User: The target is a HAD-IA family hydrolase from Gammaproteobacteria; the sequence shown may be only one domain of it.

Target sequence: MNIDFSNIDGVIFDLDGTLVASELNFSVIKSHLGCPAEGDILVHIDSLADKQLQQQAHQYILDQELADAQNAAWLETGKWLVETVADRQLPMAIVTRNSIAATRLKISNNSIPIDLVVTREDAPPKPNPSALLSVARRWNIPPARCLYVGDFIYDQQAAQRAGMQFLMV

Starting binder sequence: EKKLLELRKKVIRSWFGESASDEQIEEIAKEESFEEFLEALKKLAKENKYSDEEIDDLIETAEVLYEFYEKEQ

Folding the sequences together gives this model.
Amino acid sequence: MNIDFSNIDGVIFDLDGTLVASELNFSVIKSHLGCPAEGDILVHIDSLADKQLQQQAHQYILDQELADAQNAAWLETGKWLVETVADRQLPMAIVTRNSIAATRLKISNNSIPIDLVVTREDAPPKPNPSALLSVARRWNIPPARCLYVGDFIYDQQAAQRAGMQFLMV
Amino acid sequence: EKKLLELRKKVIRSWFGESASDEQIEEIAKEESFEEFLEALKKLAKENKYSDEEIDDLIETAEVLYEFYEKEQ
């Protein structure tokens, strides 16, 4: 894999499926929460009118994420990419739909050398570009000079909406 | 400028894809002012049944991209 960094001043990574493995079973989670198979879990939870049901749904997702995070390990390509970007001394960030708790555990367990993270608590979920734009603004780097690295169509859509370059892994 | 036109077209294509015709994209991208461009985006988003939250996100995105465009002028 050869990446032309001549037009890139900062790199943003998704976490699950990009940097670390994830074994979350979204079909089981969606079924448990009553979320349609084609629906977004976080959007579904926000649509619940009962505040107590919302809290229970959020806790269920958190429990699933923390269980998954205990054993989530580096993906070989993701590790190589992070090392490559670090060697070039470019700023790095993580943008993830994980909670802060799960994110911190995955980072700690794998010694991921990235301090700037934007999690579920910080911004609307992908494909909403807000998280990516917040990183670009914090870096004062034009979105066109930022690379977003992800493994899913929502990642690609978020990057496109933010005006960023995208690498599918 | 040509760069501004291309920025506006990218915003429309990124959010609407094939739901916006080439003619709509050209018309909206050429709006006389940024404010008129944003209003045209809102109208197109409503026609495509975007939620109020999605419309707010689209407008915020356009505003952020415009801020960076202005810094480069």

Every structure and every outcome discussed here is computed, and no experiment stands behind any of them. The first trial is E63D, in helix 4 of the binder, which shortens an acidic side chain by one carbon. How does it fare?

Model: E63D is predicted to be neutral, so the parent sequence stays as it is. Glu63 has no lasting contact with the target, and neither does Asp63. The negative charge is also kept, so there is probably little at the interface for this substitution to alter.

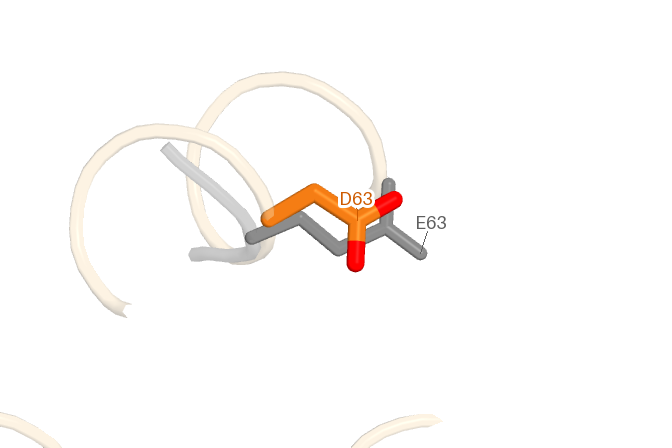
E63D in close-up, with the old side chain in gray and the new one in orange; no target residue (blue) is near enough to be drawn. Here and below, any dashes link polar atoms that lie close in one sampled model; the discussion ignores those that don't recur across predictions.

User: The next trial is F68V, also in helix 4. It replaces a large aromatic side chain with a small branched one. What happens?

Model: F68V is predicted to weaken binding, and by a large margin, so it is dropped. In the parent sequence, Phe68 lies against the target's Arg137, Asn140, Ile141, Pro142 and Pro143. With Val68 the model no longer settles on a reliable placement, so no new contacts can be read. The likely reason is size: valine is too small to cover the surface that the phenylalanine ring covers.

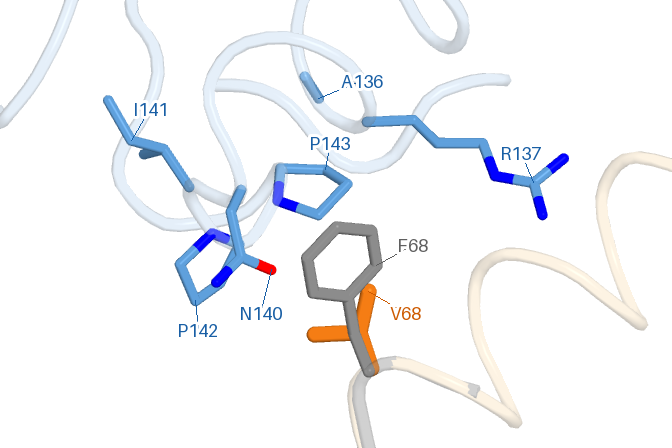
F68V laid onto the earlier design's pose, with the target's Ala136, Arg137, Asn140, Ile141, Pro142 and Pro143.

User: A29G is in helix 2 and removes a single methyl group. Does that matter?

Model: It comes out level with the parent sequence in the prediction and is not carried forward. Neither Ala29 nor Gly29 holds a steady contact with the target. Glycine can loosen a helix, but no such cost shows here, perhaps because the change is small and away from the interface.

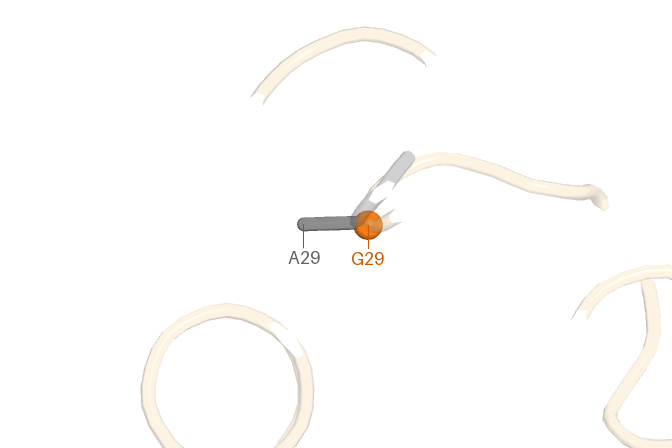
A29G in close-up; no target residue is near enough to be drawn.

User: E60K, in helix 4, swaps a negative charge for a positive one. What does the prediction say?

Model: The substitution is predicted to be neutral, and the parent sequence is kept. Glu60 only grazes the target's Ser130 in this design, and Lys60 makes no steady contact at all. Reversing the charge probably costs little because the original side chain has so little to lose.

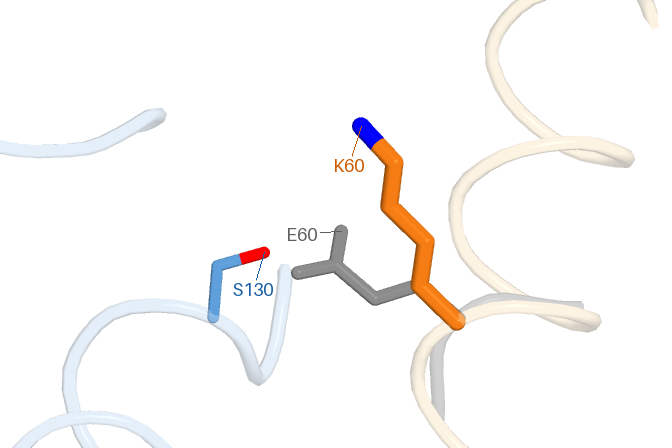
E60K in close-up, beside the target's Ser130.

User: The next trial makes two substitutions together, S14G + S21T. Residue 14 is in helix 1 and loses its side chain; residue 21 is in a loop and gains a methyl group. How does the pair do?

Model: The pair is predicted to be beneficial, a plain gain, and both substitutions enter the parent sequence. Ser14 rests on the target's Arg161, while Gly14 has only a slight touch with Gln160 and Arg161. Residue 21 has no steady target contact before or after. The contacts at these two positions therefore don't explain the gain, and since the substitutions were made together, neither can be given the credit.

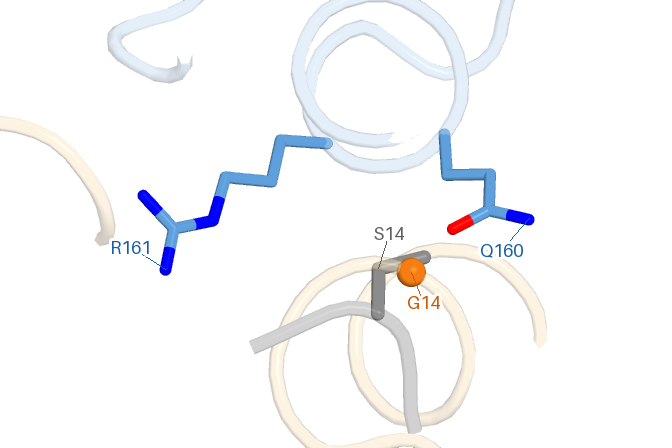
S14G in close-up, with the target's Gln160 and Arg161.

User: On that new parent sequence, W15D replaces the large aromatic side chain at position 15, in helix 1, with a small acidic one. What is the result?

Model: W15D is far inferior by the score and is rejected. Trp15 packs against the target's Pro129 and Arg161, and its side chain also hydrogen-bonds to the backbone of Arg161. Asp15 keeps only a faint touch with Arg161. A short, charged side chain probably can't replace the broad nonpolar surface of tryptophan, even with a positively charged arginine close by.

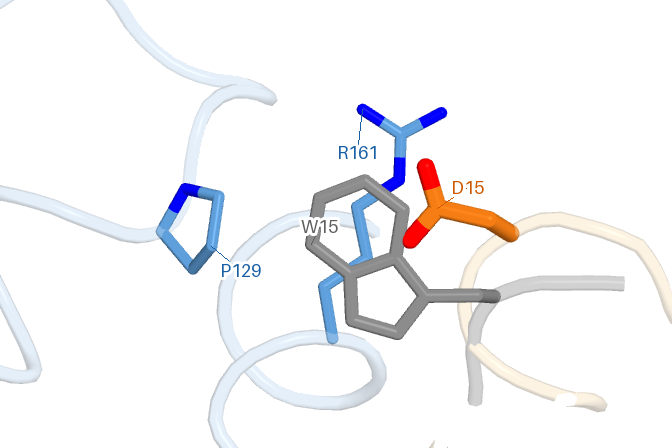
W15D in close-up, with the target's Pro129 and Arg161.

User: L65H, in helix 4, trades a greasy side chain for a polar aromatic ring. Better or worse?

Model: L65H is predicted to strengthen binding, again a plain gain, and it joins the parent sequence. Leu65 packs on the target's Pro143. His65 keeps that contact, adds packing on Gly163 and forms a side-chain hydrogen bond to the backbone of Ala162. The likely advantage is that histidine offers both a flat ring and a polar group.

Other contacts shift too. Lys10 now packs on Ala144, Glu60 forms a salt bridge with Arg137 and Thr61 packs on Ala162, while Phe68 loses its contact with Arg137.

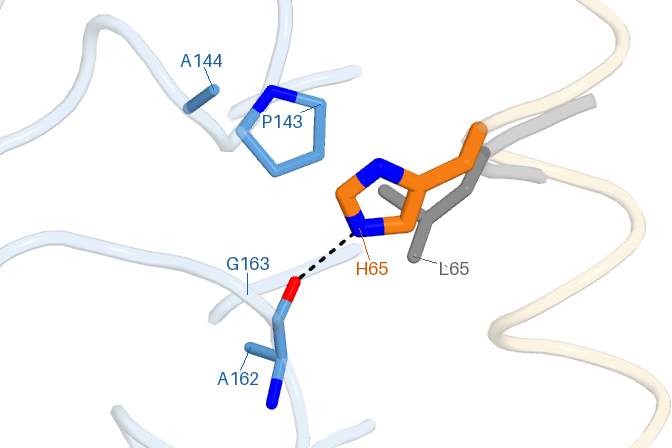
L65H in close-up, with the target's Pro143, Ala144, Ala162 and Gly163.

User: W15E puts the longer acidic side chain at position 15. Can its extra reach change the picture?

Model: W15E is predicted to be strongly deleterious, and Trp15 stays. Glu15 does form a salt bridge with the target's Arg161, but the packing on Pro129 and the hydrogen bond to the backbone of Arg161 are gone. Contacts elsewhere go as well: Lys10 with Ala144, Thr61 with Ala162 and Val64 with Pro143. One salt bridge apparently doesn't make up for the lost aromatic surface.

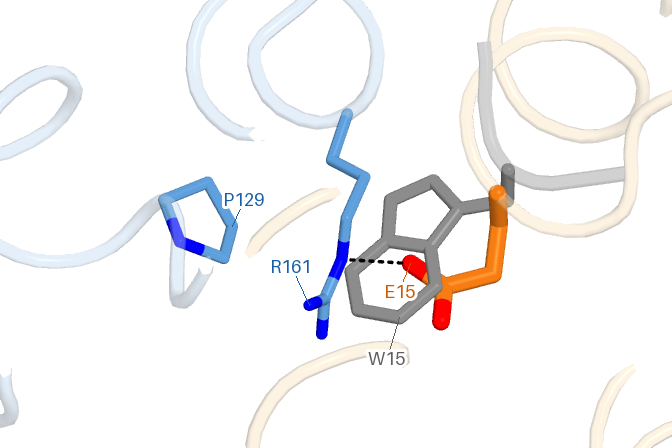
W15E in close-up, on the parent sequence that carries His65, with the target's Pro129 and Arg161.

User: V64F, in helix 4, turns a small branched side chain into a bulky aromatic one. How does that come out?

Model: It comes out far behind the parent sequence in the prediction and is discarded. Val64 packs on the target's Leu133, Arg137 and Pro143. Phe64 keeps all three and adds Ala136, so its own contacts don't account for the drop. The hint lies nearby, where Thr61 loses Ala162 and His65 loses Gly163. Phenylalanine may simply be too big for this spot and push its neighbours out of place.

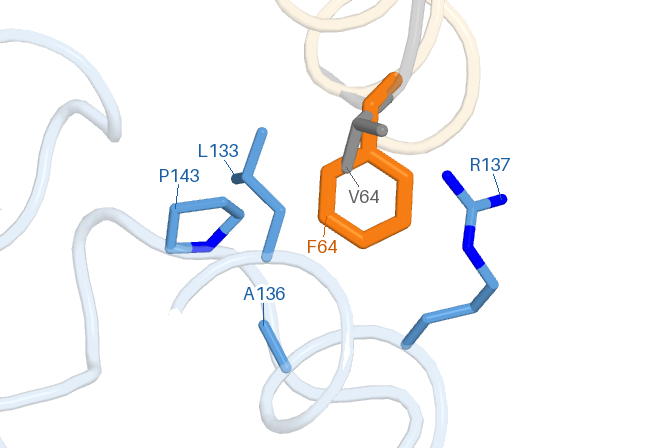
V64F in close-up, with the target's Leu133, Ala136, Arg137 and Pro143.

User: D57A, in helix 4, replaces a charged side chain with a single methyl group. Does the binder lose by it?

Model: No, D57A is predicted to stabilize the complex, a plain improvement, and it is carried forward. Asp57 hydrogen-bonds to the target's Asn128. Ala57 gives that up and packs on Pro129 instead. A small nonpolar side chain probably suits a proline better than a charged one does.

The neighbouring changes are mixed. Glu60 gains packing on Ser130 but loses its salt bridge with Arg137, Thr61 lets go of Leu133, and His65 lets go of Gly163.

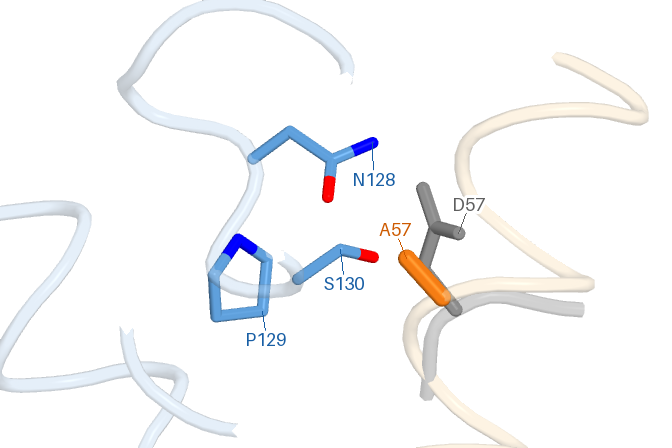
D57A in close-up, with the target's Asn128, Pro129 and Ser130.

User: E54Q + V64Q changes two positions in helix 4. One loses its charge while keeping its size, and the other goes from nonpolar to polar. What is predicted?

Model: The pair is predicted to destabilize the complex severely, so neither substitution is kept. Glu54 forms a salt bridge with the target's Arg161, and Val64 packs on Leu133, Arg137 and Pro143. With both glutamines in place, the model finds no dependable pose. Losing a charge partner and putting a polar group among nonpolar contacts could each contribute, but this trial can't separate them.

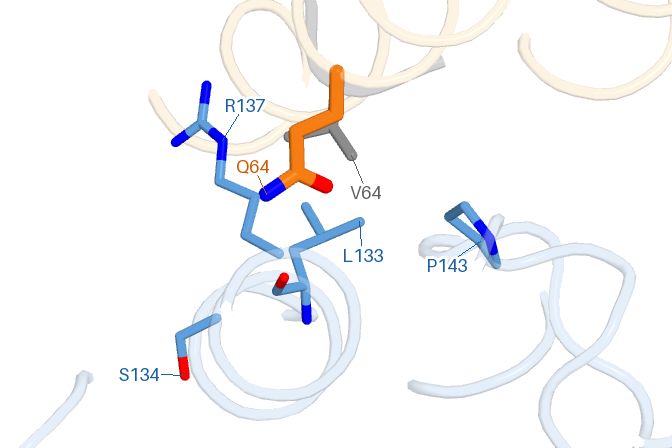
V64Q laid onto the earlier design's pose, with the target's Leu133, Ser134, Arg137 and Pro143.

User: E67I, in helix 4, replaces an acidic side chain with a nonpolar one. Is the charge needed?

Model: Not according to the prediction, which puts E67I about level with the parent sequence; the parent is unchanged. Glu67 forms a salt bridge with the target's Arg137, and Ile67 merely brushes that residue. The salt bridge seems to add little, perhaps because charged groups that pair up must also give up their contact with water.

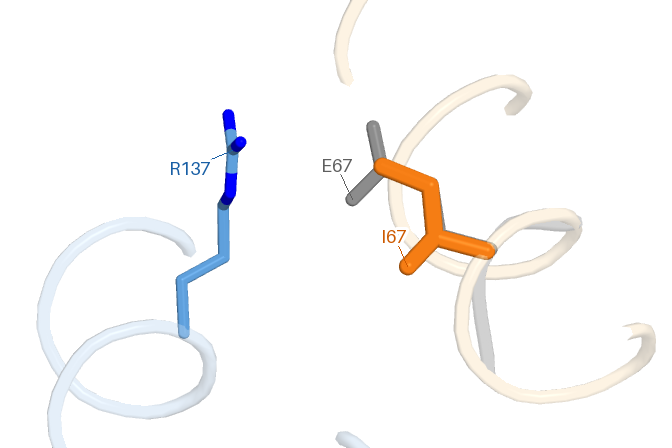
E67I in close-up, beside the target's Arg137.

User: K71E reverses the charge near the end of helix 4. What does that do?

Model: K71E is predicted to make no real difference, and Lys71 remains. Lys71 hydrogen-bonds to the target's Asn140, whereas Glu71 has only a marginal contact there. Asparagine carries no net charge, so it probably has no strong preference for either sign.

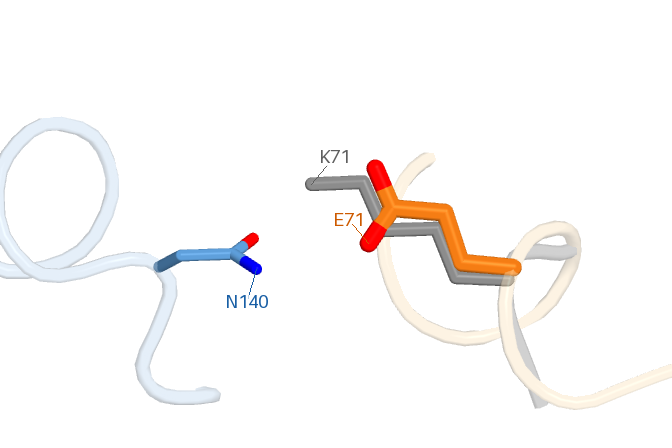
K71E in close-up, beside the target's Asn140.

User: E54L + E67I replaces two acidic side chains in helix 4 with nonpolar ones. How does this double substitution score?

Model: It scores about the same as the parent sequence, which is retained. Glu54 gives up its salt bridge with the target's Arg161, and Leu54 packs on Asn128 instead. Glu67 gives up its salt bridge with Arg137, leaving Ile67 with a glancing contact. Together the two lost salt bridges carry no net predicted cost, possibly because the new packing by Leu54 offsets some of the loss.

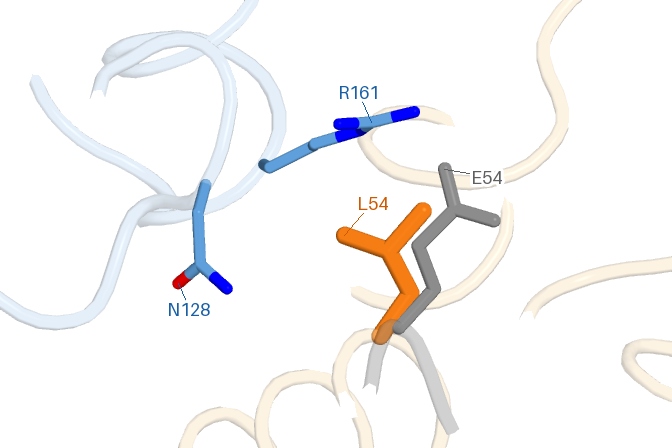
E54L in close-up, with the target's Asn128 and Arg161.

User: E53Q, at the neighbouring helix 4 position, removes a charge and hardly changes the size. Any effect?

Model: E53Q is predicted to be neutral and is not adopted. Glu53 lightly touches the target's Pro124 and Asn128, while Gln53 packs on Pro124 alone. The two side chains are nearly the same size, and neither target residue is charged, which fits the flat result.

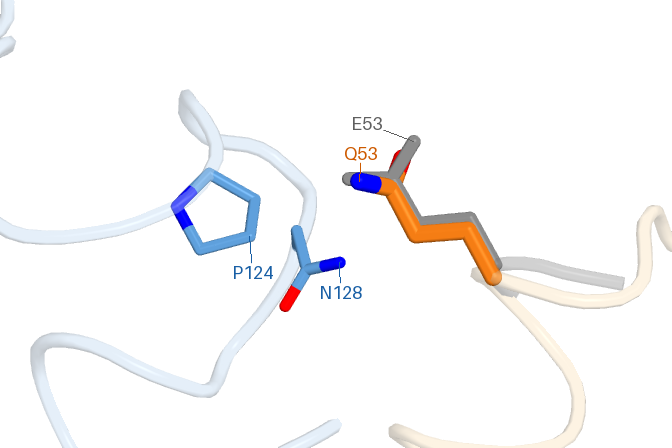
E53Q in close-up, with the target's Pro124 and Asn128.

User: V64P returns to position 64, this time with proline in the middle of helix 4. What follows?

Model: V64P is predicted to weaken binding greatly, and Val64 is kept. The valine's packing on the target's Leu133, Arg137 and Pro143 can't be compared with anything new, because the variant has no trustworthy pose. Proline disrupts helices, so the damage probably reaches the helix itself and not just one side chain.

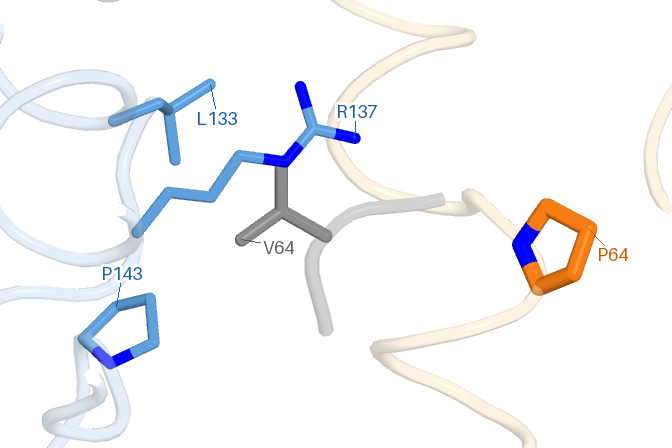
V64P laid onto the earlier design's pose, with the target's Leu133, Arg137 and Pro143.

User: W15E can also be tried on the current parent sequence, which now carries Ala57. Is the outcome different there?

Model: W15E is still inferior by the score, though by a plain margin this time and not a large one, and it is turned down. Trp15 packs on the target's Pro129 and Arg161 and hydrogen-bonds to the backbone of Arg161. Glu15 packs on Arg161 and forms a salt bridge with it, but loses Pro129. Glu54 also loses its own salt bridge with Arg161, so the new charge may be competing for the same partner.

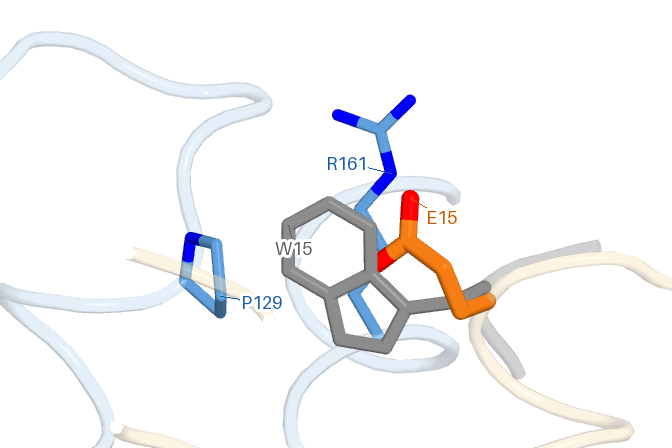
W15E in close-up, on the parent sequence that carries Ala57, with the target's Pro129 and Arg161.

User: E60D + V64I shortens one acidic side chain in helix 4 and adds one carbon to a branched nonpolar one. Where does that land?

Model: It lands level with the parent sequence, so neither substitution is taken up. Glu60 hydrogen-bonds to the target's Ser130 and packs on Ser130 and Leu133; Asp60 forms a salt bridge with Arg137 instead. Ile64 keeps all of Val64's contacts, with Leu133, Arg137 and Pro143. Both substitutions preserve the chemical character of the side chain, which may be why the pair changes so little.

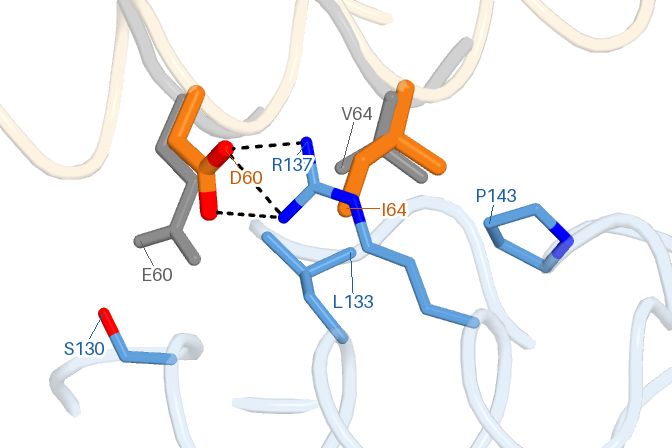
V64I and E60D in close-up, with the target's Ser130, Leu133, Arg137 and Pro143.

User: Which design is best overall, then, and how does it compare with the start?

Model: The best is the parent sequence as it stands after D57A, carrying S14G + S21T + L65H + D57A. It is predicted to be far superior to the starting design, with a confident modelled interface.

Final binder sequence: EKKLLELRKKVIRGWFGESATDEQIEEIAKEESFEEFLEALKKLAKENKYSDEEIDALIETAEVHYEFYEKEQ

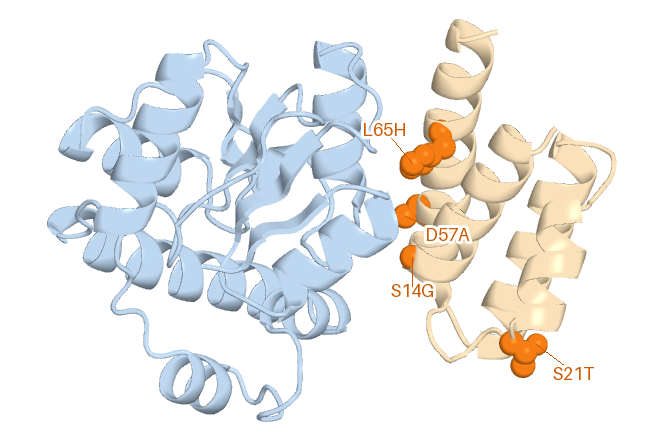
The whole final complex, with the target in pale blue, the binder in pale orange and the side chains that differ from the start as orange spheres.

User: What does this target want from a binder?

Model: The predictions favor a mostly nonpolar core with a few well-placed polar groups. Position 15 calls for a large aromatic side chain against the target's Pro129 and Arg161. Tryptophan outscores both acids tried there, even where glutamate gains a salt bridge, though no other aromatic was tested. Position 68 also favors a large aromatic, lying along Asn140 to Pro143; valine fares far worse.

Position 64 favors a compact, branched nonpolar side chain facing Leu133, Arg137 and Pro143. Phenylalanine and proline are both strongly disfavored. Isoleucine appears tolerated, though it was tested only alongside E60D, and glutamine did badly only in company with E54Q, so its own effect is unknown.

Position 65 favors histidine over leucine, since it can pack on Pro143 and also hydrogen-bond to the backbone of Ala162. Position 57 favors small, nonpolar alanine against Pro129 over aspartate. S14G + S21T helps as a pair, for reasons the contacts don't show.

The polar positions around this core are more forgiving. Single substitutions at 53, 60, 67 and 71 are all predicted to be neutral, and so is losing the salt bridges of Glu54 and Glu67 together. The predictions therefore favor protecting the packing at 15, 64 and 68 first. What they advise against is giving up an aromatic for a charge, crowding position 64, or placing a proline within helix 4.